A phenylalanine on a loop of the target, a DUF551 domain-containing protein from Enterobacterales, was the landmark of this site. In the starting model, a 94-residue minibinder gathered a cluster of side chains around its ring.

Target sequence: MSKVTFVVEFEDGKEPAVNAGMTIFGGKIAAVSWSDALEEKVFSVHECLPSPNDTVLLFDSTGEGWLIGWRSMWITFGQKETGSWQWTFQNGDIDIDDVVITHWAPMPEEPEAAQ

Starting binder: GRIVEVEVEVDGDVEPEYLIKIEKNWLNISFRLSDDRRARLHIVVDEDGEIESVTAYSKDGVAVLARKIGDGEYELEVKLDDDTTVRLRIRVEN

The predicted pose of the binder on its target:
Amino acid sequence: MSKVTFVVEFEDGKEPAVNAGMTIFGGKIAAVSWSDALEEKVFSVHECLPSPNDTVLLFDSTGEGWLIGWRSMWITFGQKETGSWQWTFQNGDIDIDDVVITHWAPMPEEPEAAQ
Amino acid sequence: GRIVEVEVEVDGDVEPEYLIKIEKNWLNISFRLSDDRRARLHIVVDEDGEIESVTAYSKDGVAVLARKIGDGEYELEVKLDDDTTVRLRIRVEN
């Protein structure tokens, strides 16, 4: 059995009802989402940034690919943020000077068994 | 163990900037005295509330001394250069 995914746009409040046994194009509906399930949650760092210290996936355009890391705010010893920040990587061998982070994505949800 | 408190103090004429992220059983801290003088530490605490590991990353080398100063209390001395030492005090609860 093969599956095909469609994303269909409706006016708000005009979404059709979905029930067991419903078909589309002669195929059974196997799953329903009330959001765009194919929409990627990948953000350009030039359009938005993750909240500080949230662990995220960081994309290094220079060849490392996806890295685990977070946005860190620099602090003075008066415990005041300086306004400057940098990426911090979970892998401590990665030097910020050796990468170019262009995109980020939220971490996938933990598998249900881990919760 | 669980990290419940981290204090950061500096001994020196020039105060570094720092980044810190604290999780239940680990902490990550980076220091910047200048663009060329940086150090990063990753500190892991085991289930018994003891420091399991201290890993240091620095292009210029960094000296780290760690000692237990009380039940569930640890002090790390991080020498960034001849004139600047940072002291971390870490408190851990079981």
């Amino acid at each position: 059995m093969s599956k095909v995914t469609f994303v269909v746009e409706f006016e708000d409040g005009k979404e059709p009802a979905v029930n067991a046994g419903m078909t589309i194009f002669g195929g059974k509906i196997a799953a329903v989402s009330w959001s765009d399930a194919l929409e990627e949650k990948v953000f350009s760092v030039h359009e938005c940034l993750p909240s500080p210290n949230d662990t995220v996936l960081l994309f290094d355009s220079t060849g490392e690919g996806w890295l685990i890391g977070w946005r860190s705010m620099w602090i003075t010893f008066g415990q005041k943020e300086t306004g400057s920040w940098q990426w911090t990587f979970q892998n401590g061998d990665i030097d910020i000077d050796d990468v170019v982070i262009t995109h980020w994505a939220p971490m996938p949800e933990e598998p249900e068994a881990a919760q | 163990g669980r990290i419940v408190e981290v204090e950061v103090e500096v001994d020196g004429d020039v105060e570094p900037e720092y980044l810190i992220k604290i999780e239940k059983n680990w902490l990550n801290i980076s220091f910047r005295l200048s663009d060329d003088r940086r150090a990063r530490l990753h500190i892991v605490v085991d289930e018994d509330g003891e420091i399991e590991s201290v890993t240091a990353y620095s292009k210029d080398g960094v000296a780290v001394l760690a000692r237990k100063i009380g039940d569930g209390e640890y002090e790390l001395e991080v020498k960034l250069d001849d004139d600047t030492t940072v002291r971390l005090r870490i408190r851990v609860e079981n």

The structures and binding effects described here were all predicted by computation, and none was measured in an experiment.

That phenylalanine, target F77, lay against binder V8, V10, E15, P16, Y18 and V86. The binder's second strand made backbone hydrogen bonds to target I75 and N53, while its third strand covered target W70 and W74. Farther along the sheet, binder K59 met the acidic target pair D95 and D97.

The first step was E15P, in a binder loop where the glutamate rested against target F77. The replacement was predicted to give a poorer binder than the start. Proline still touched F77, but binder E17 left target T82 and binder K59 lost its salt bridge to target D95. A stiffer loop may have slightly altered how the sheet sat.

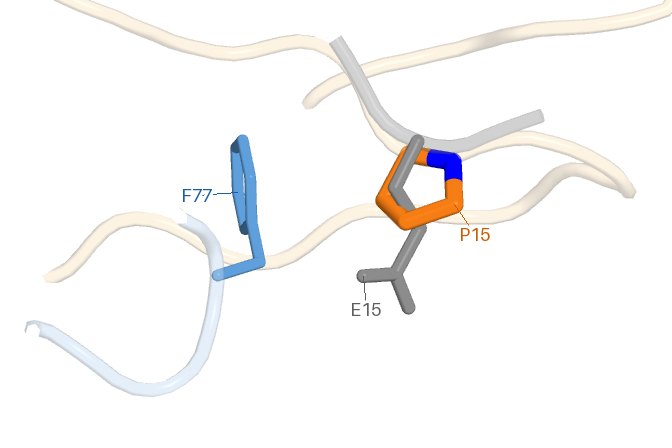
E15P beside target F77, with the old side chain in gray, the new one in orange and the target in blue. Each close-up shows one of several predicted models, with close polar atoms joined by dashes; only those that persist from model to model count as bonds in the text.

V8K replaced a first-strand valine that also touched target F77. In the model it left the binder holding the target more tightly, and it was carried forward. The lysine stayed against F77, binder F31 joined it there, and binder Y18 and R37 reached target T76 and W74, respectively. Binder E17 gave up W74, and binder R40 its bond to target Q90. Lysine's long hydrocarbon stem can lie along an aromatic ring with its charge pointing away, which may explain the gain.

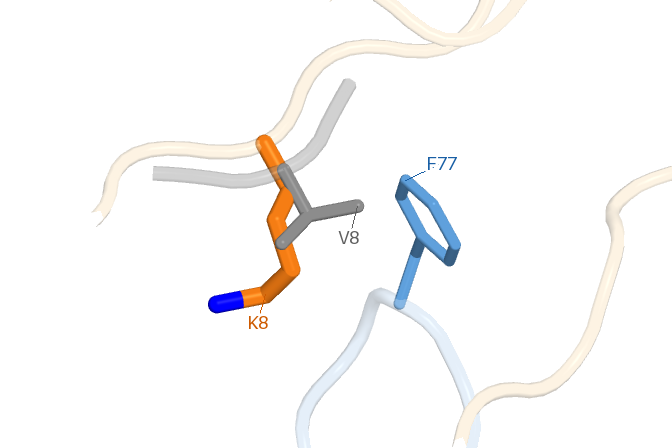
V8K next to target F77.

Next came S30I, at a third-strand serine that only grazed target W74. The best design so far was expected to remain much the better binder. Isoleucine did settle against W74, but binder R37 lost both that ring and a salt bridge to target D97, and binder Y57 came off target G92. The branched side chain may have lacked room among its neighbours.

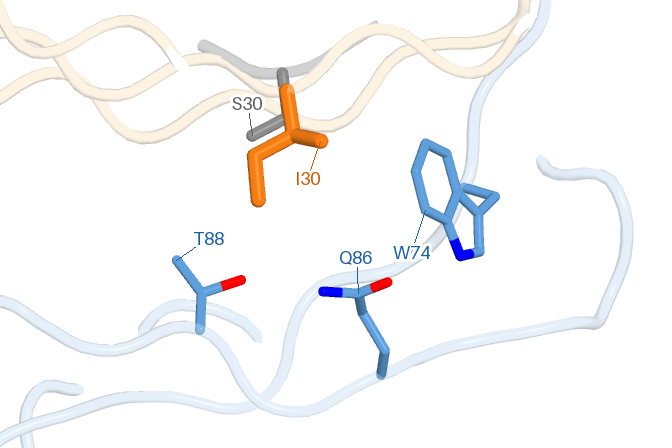
S30I with target W74, Q86 and T88.

The following step combined E15V, E17A, Y18L and Y57S. Binder E15 had touched target F77, E17 target I75 and T82, and Y57 target G92. Binder Y18 had lain along target I75 through F77, its backbone hydrogen-bonded to I75. After these replacements the computed affinity was far lower, and the binder could not be placed reliably. Shrinking so many side chains probably stripped away useful surface, though no single one can be blamed.

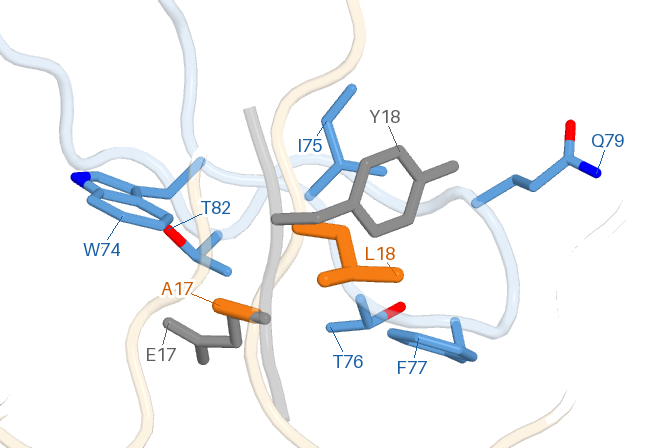
Y18L and E17A, overlaid on the earlier pose, near target W74, I75, T76, F77 and T82.

F31M changed the third-strand phenylalanine that had come into contact with target F77. This binder was expected to bind far less avidly than the best design so far, and it had no dependable docked position. Methionine is hydrophobic but flexible, so a flat, rigid ring may have been needed, either against F77 or to support the binder's own fold.

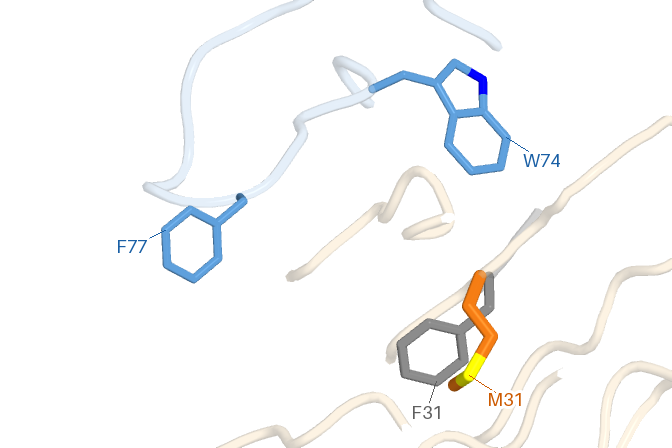
F31M with target W74 and F77.

Y18I was then tried alone, at the second-strand tyrosine spanning target I75, T76 and F77. The predicted outcome for engagement of the target was a large loss, with no trustworthy pose to inspect. Isoleucine suits a strand and could in principle make the same backbone hydrogen bond, which suggests that the tyrosine side chain itself mattered.

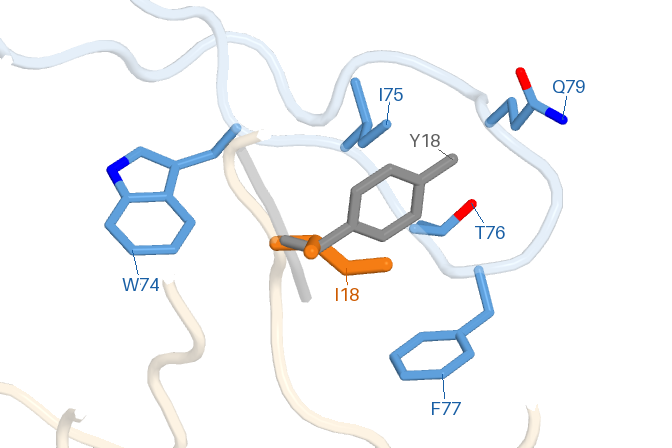
Y18I alongside target W74, I75, T76, F77 and Q79.

On the fourth strand, R40Y replaced an arginine that was then hydrogen-bonded to the backbone of target G92 and I94. Against the best design so far, it was predicted to make a much poorer binder. Tyrosine leaned on G92 without making those bonds. Binder R37 lost target W74 and D97, and binder Y57 lost G92, although binder E17 regained W74. This stretch of exposed backbone seemed to prefer a flexible hydrogen-bond donor to a bulky ring.

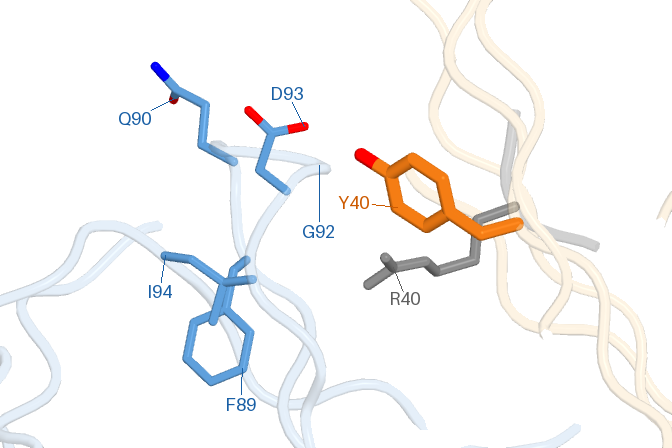
R40Y with target F89, Q90, G92, D93 and I94.

E17S, K21A, W26Y and R32L came together. Binder E17 had touched target I75 and T82, and binder K21 had hydrogen-bonded to target N53 and T55. K21 and binder W26 both lay against target W70, and binder R32 against target W74. The set left the binder modelled as binding far less tightly, with no settled placement. Less cover for both tryptophans and the removal of lysine's hydrogen bonds are plausible causes, but they could not be separated.

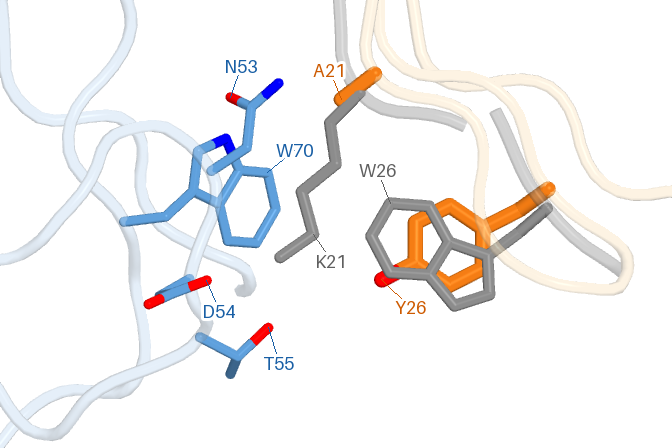
K21A and W26Y, overlaid on the earlier pose, with target N53, D54, T55 and W70.

R32K kept the positive charge of the third-strand arginine lying on target W74. By prediction, the best design so far remained the better binder by a wide margin. Lysine still touched W74, binder E17 returned to it, and binder R38 bonded to target Q86, but binder R37 lost W74 and target D97. Arginine's flat guanidinium group can stack over an indole in a way that lysine's tip cannot, so charge alone was probably insufficient.

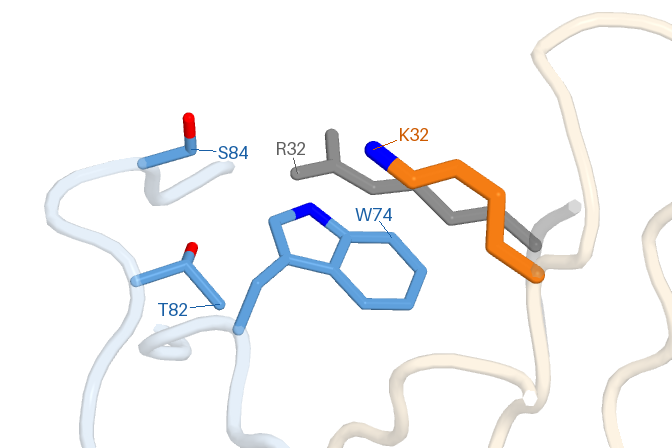
R32K with target W74, T82 and S84.

L19A cut back a second-strand leucine that touched target S72, M73, W74 and Q86. After this replacement the predicted affinity was higher, and A19 joined K8 in the best design so far. Alanine kept S72 and W74, and binder E17 and S30 closed onto W74, while binder R37 let go of W74 and target D97. The leucine may have been propping the surfaces apart. The R37 contacts, also lost in several unfavorable steps, were apparently dispensable here.

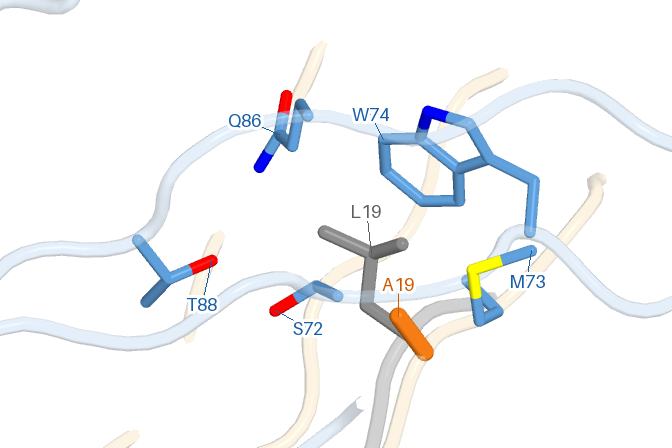
L19A among target S72, M73, W74, Q86 and T88.

S30I returned on this new background, where the serine already rested on target W74. The variant was expected to bind about as avidly as the best design so far, and it was not kept. Isoleucine touched target W74 and T88 with no contacts lost elsewhere. Only binder position 19 distinguished this step from the earlier, costly attempt, so removing the leucine had probably made room.

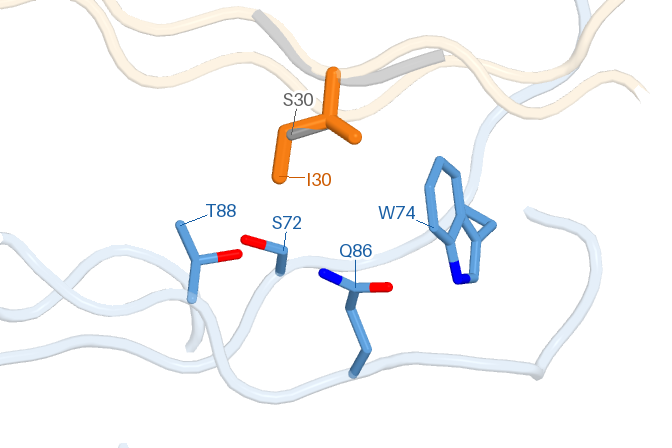
S30I with target S72, W74, Q86 and T88.

Another step joined E17L, Y18K, A19K and R40M. Binder E17 had touched target W74 and T82, Y18 the target's I75 to F77 stretch, and A19 target S72 and W74. Binder R40 now lay against target T88 and bonded to the backbone of target F89. The computed effect on engagement was a large loss, and no convincing complex emerged. Losing the tyrosine and refilling position 19 would fit the earlier results, but neither was isolated here.

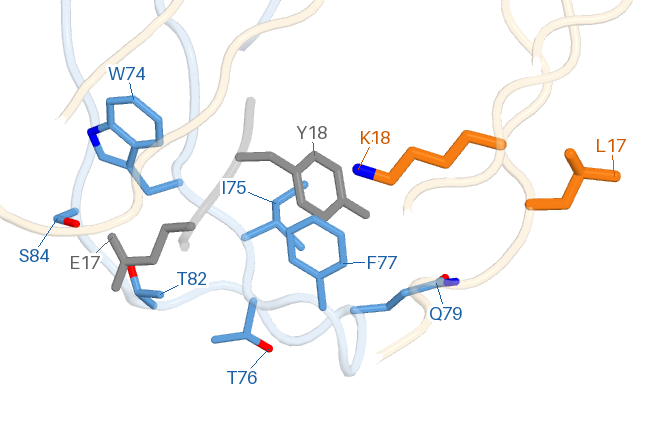
Y18K and E17L, overlaid on the earlier pose, near target W74, I75, T76, F77 and T82.

V10L lengthened a first-strand valine in contact with target F77. It was predicted to leave binding essentially unchanged from the best design so far, so the valine stayed. Leucine also touched F77, and binder E15 gained contact with that residue and a hydrogen bond to its backbone. The pocket seemed to accept an extra carbon, though the added contacts brought no clear benefit.

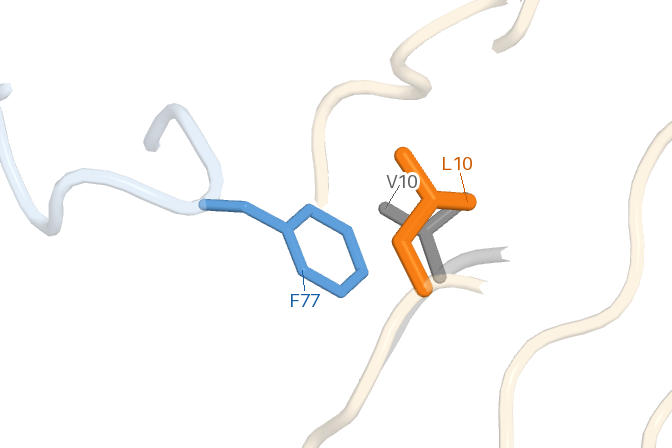
V10L beside target F77.

V86Y changed the eighth-strand valine that also bordered target F77. The model had this binder holding the target far less tightly and could not position it with any certainty. Tyrosine is much larger than valine, and it may have filled the space that F77 needed or disturbed the binder's core.

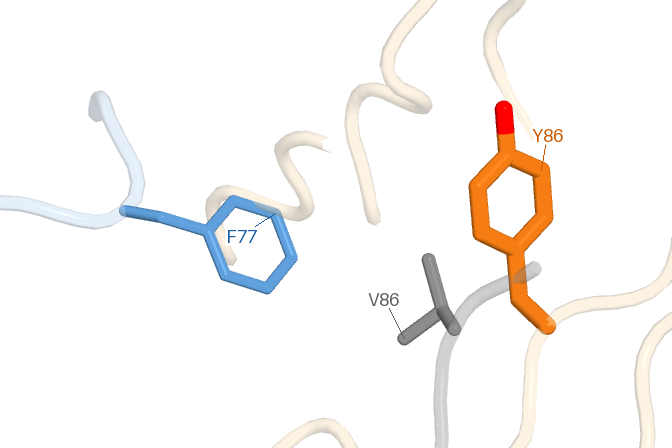
V86Y, overlaid on the earlier pose, with target F77.

R38K altered a fourth-strand arginine that formed a salt bridge with target D97. In the prediction it roughly matched the best design so far, which was retained. Lysine hydrogen-bonded to target Q86 instead. That particular salt bridge therefore seemed replaceable, at least when a long, positively charged side chain could find another polar partner.

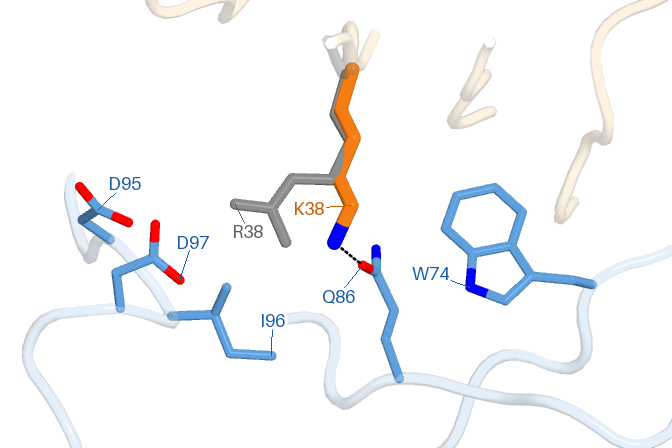
R38K with target W74, Q86, D95, I96 and D97.

R32Y revisited the binder arginine on target W74, which by now also hydrogen-bonded to target S84. Afterwards the modelled affinity was much lower and the binding mode uncertain. An aromatic ring served no better as a substitute than a positive charge had, suggesting that the position needed arginine's combination of reach, flatness and hydrogen bonding.

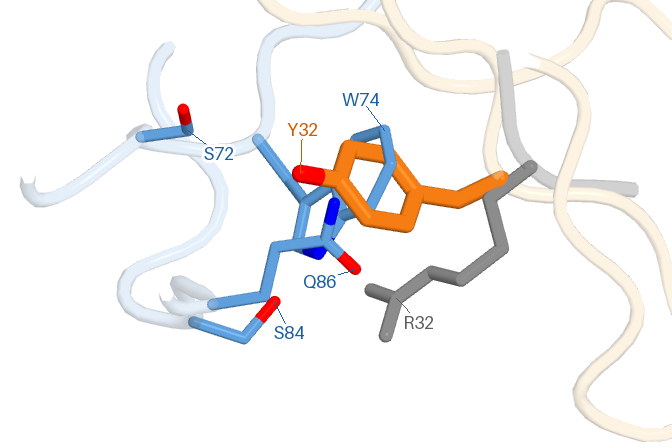
R32Y, overlaid on the earlier pose, with target S72, W74, S84 and Q86.

K59D reversed the charge of the binder loop lysine that made salt bridges with target D95 and D97. This variant was expected to bind far less avidly than the best design so far, and no reliable arrangement of the two chains was found. The likely reason was electrostatic, since a carboxylate facing those aspartates would turn attraction into repulsion.

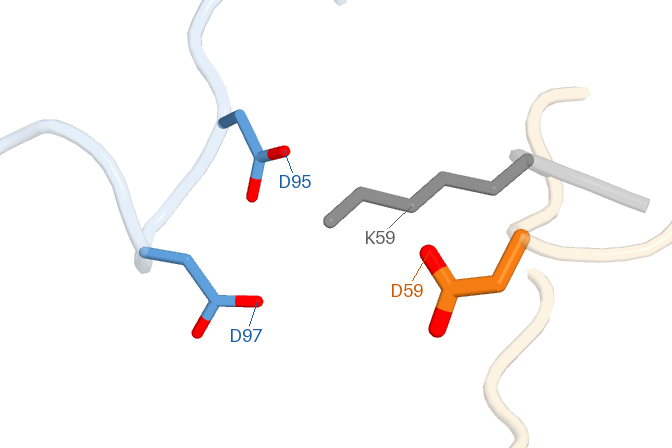
K59D, overlaid on the earlier pose, with target D95 and D97.

R38L put a hydrophobic side chain in place of the binder arginine paired with target D97. The predicted result for engagement was a large loss. Leucine made no persistent contact with the target, and the binder shifted position. Taken with the tolerated lysine, this pointed to a need for a long, charged side chain near the acidic patch.

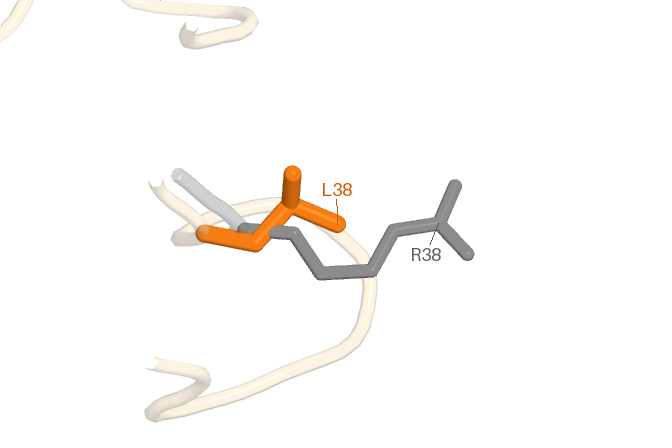
R38L, with the old binder overlaid on the new pose and no target residue close enough to draw.

K8L, V10L, S30I and R40Q were made in one step. Binder K8 and V10 had touched target F77, and binder S30 target W74, while binder R40 had contacted target T88 and the backbone of target F89. Against the best design so far, the combination was predicted to give a better binder, and it was kept.

Both leucines lay against F77, the isoleucine touched target W74 and Q86, and the glutamine preserved the hydrogen bond to F89. Binder E15 engaged F77 and its backbone, binder Y57 reached target D93, and binder A19 slipped off W74. Fuller hydrophobic packing around the two rings may have helped. V10L and S30I had each been neutral on this background, and the other two were never tried alone, so the credit belongs to the set.

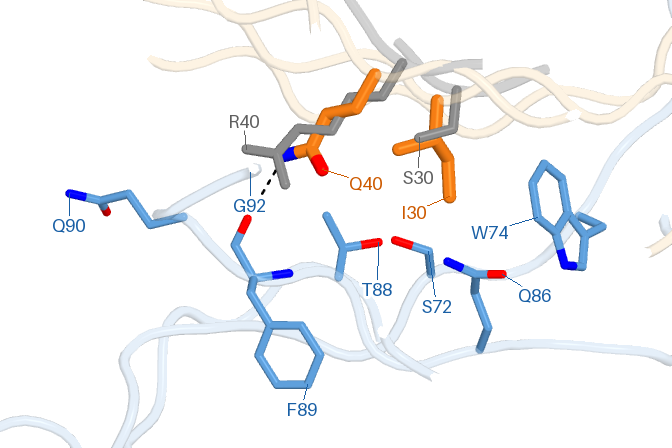
R40Q and S30I with target W74, Q86, T88, F89 and their neighbours.

That design was the best overall. It differed from the start by V8L, V10L, L19A, S30I and R40Q, and was predicted to bind far better, through a confidently modelled interface.

Final binder: GRIVEVELELDGDVEPEYAIKIEKNWLNIIFRLSDDRRAQLHIVVDEDGEIESVTAYSKDGVAVLARKIGDGEYELEVKLDDDTTVRLRIRVEN

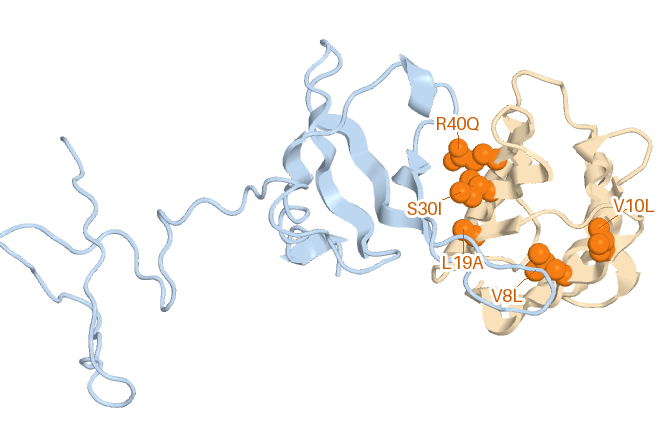
The whole final complex, with the target in pale blue, the binder in pale orange and the side chains that differ from the start as orange spheres.

The predictions favored a binder that surrounded target F77 with fairly long aliphatic side chains at positions 8 and 10, a small valine at 86 and aromatic rings at 18 and 31, while the backbone of Y18 paired with target I75. Around target W74 they favored arginine at binder position 32 and alanine at 19, with isoleucine at 30 tolerated only once 19 was small. Binder K21, W26 and N28 covered target W70, though none was tested singly.

On the polar side, the models preferred a flexible hydrogen-bond donor, arginine or glutamine, at binder position 40, and positive charges at 38 and 59 near target D95 and D97. The binder changes they argued against were proline at 15, removal of the rings at 18 or 31, lysine at 32, tyrosine at 32, 40 or 86, and a hydrophobic residue at 38 or an acid at 59 facing the target's aspartates.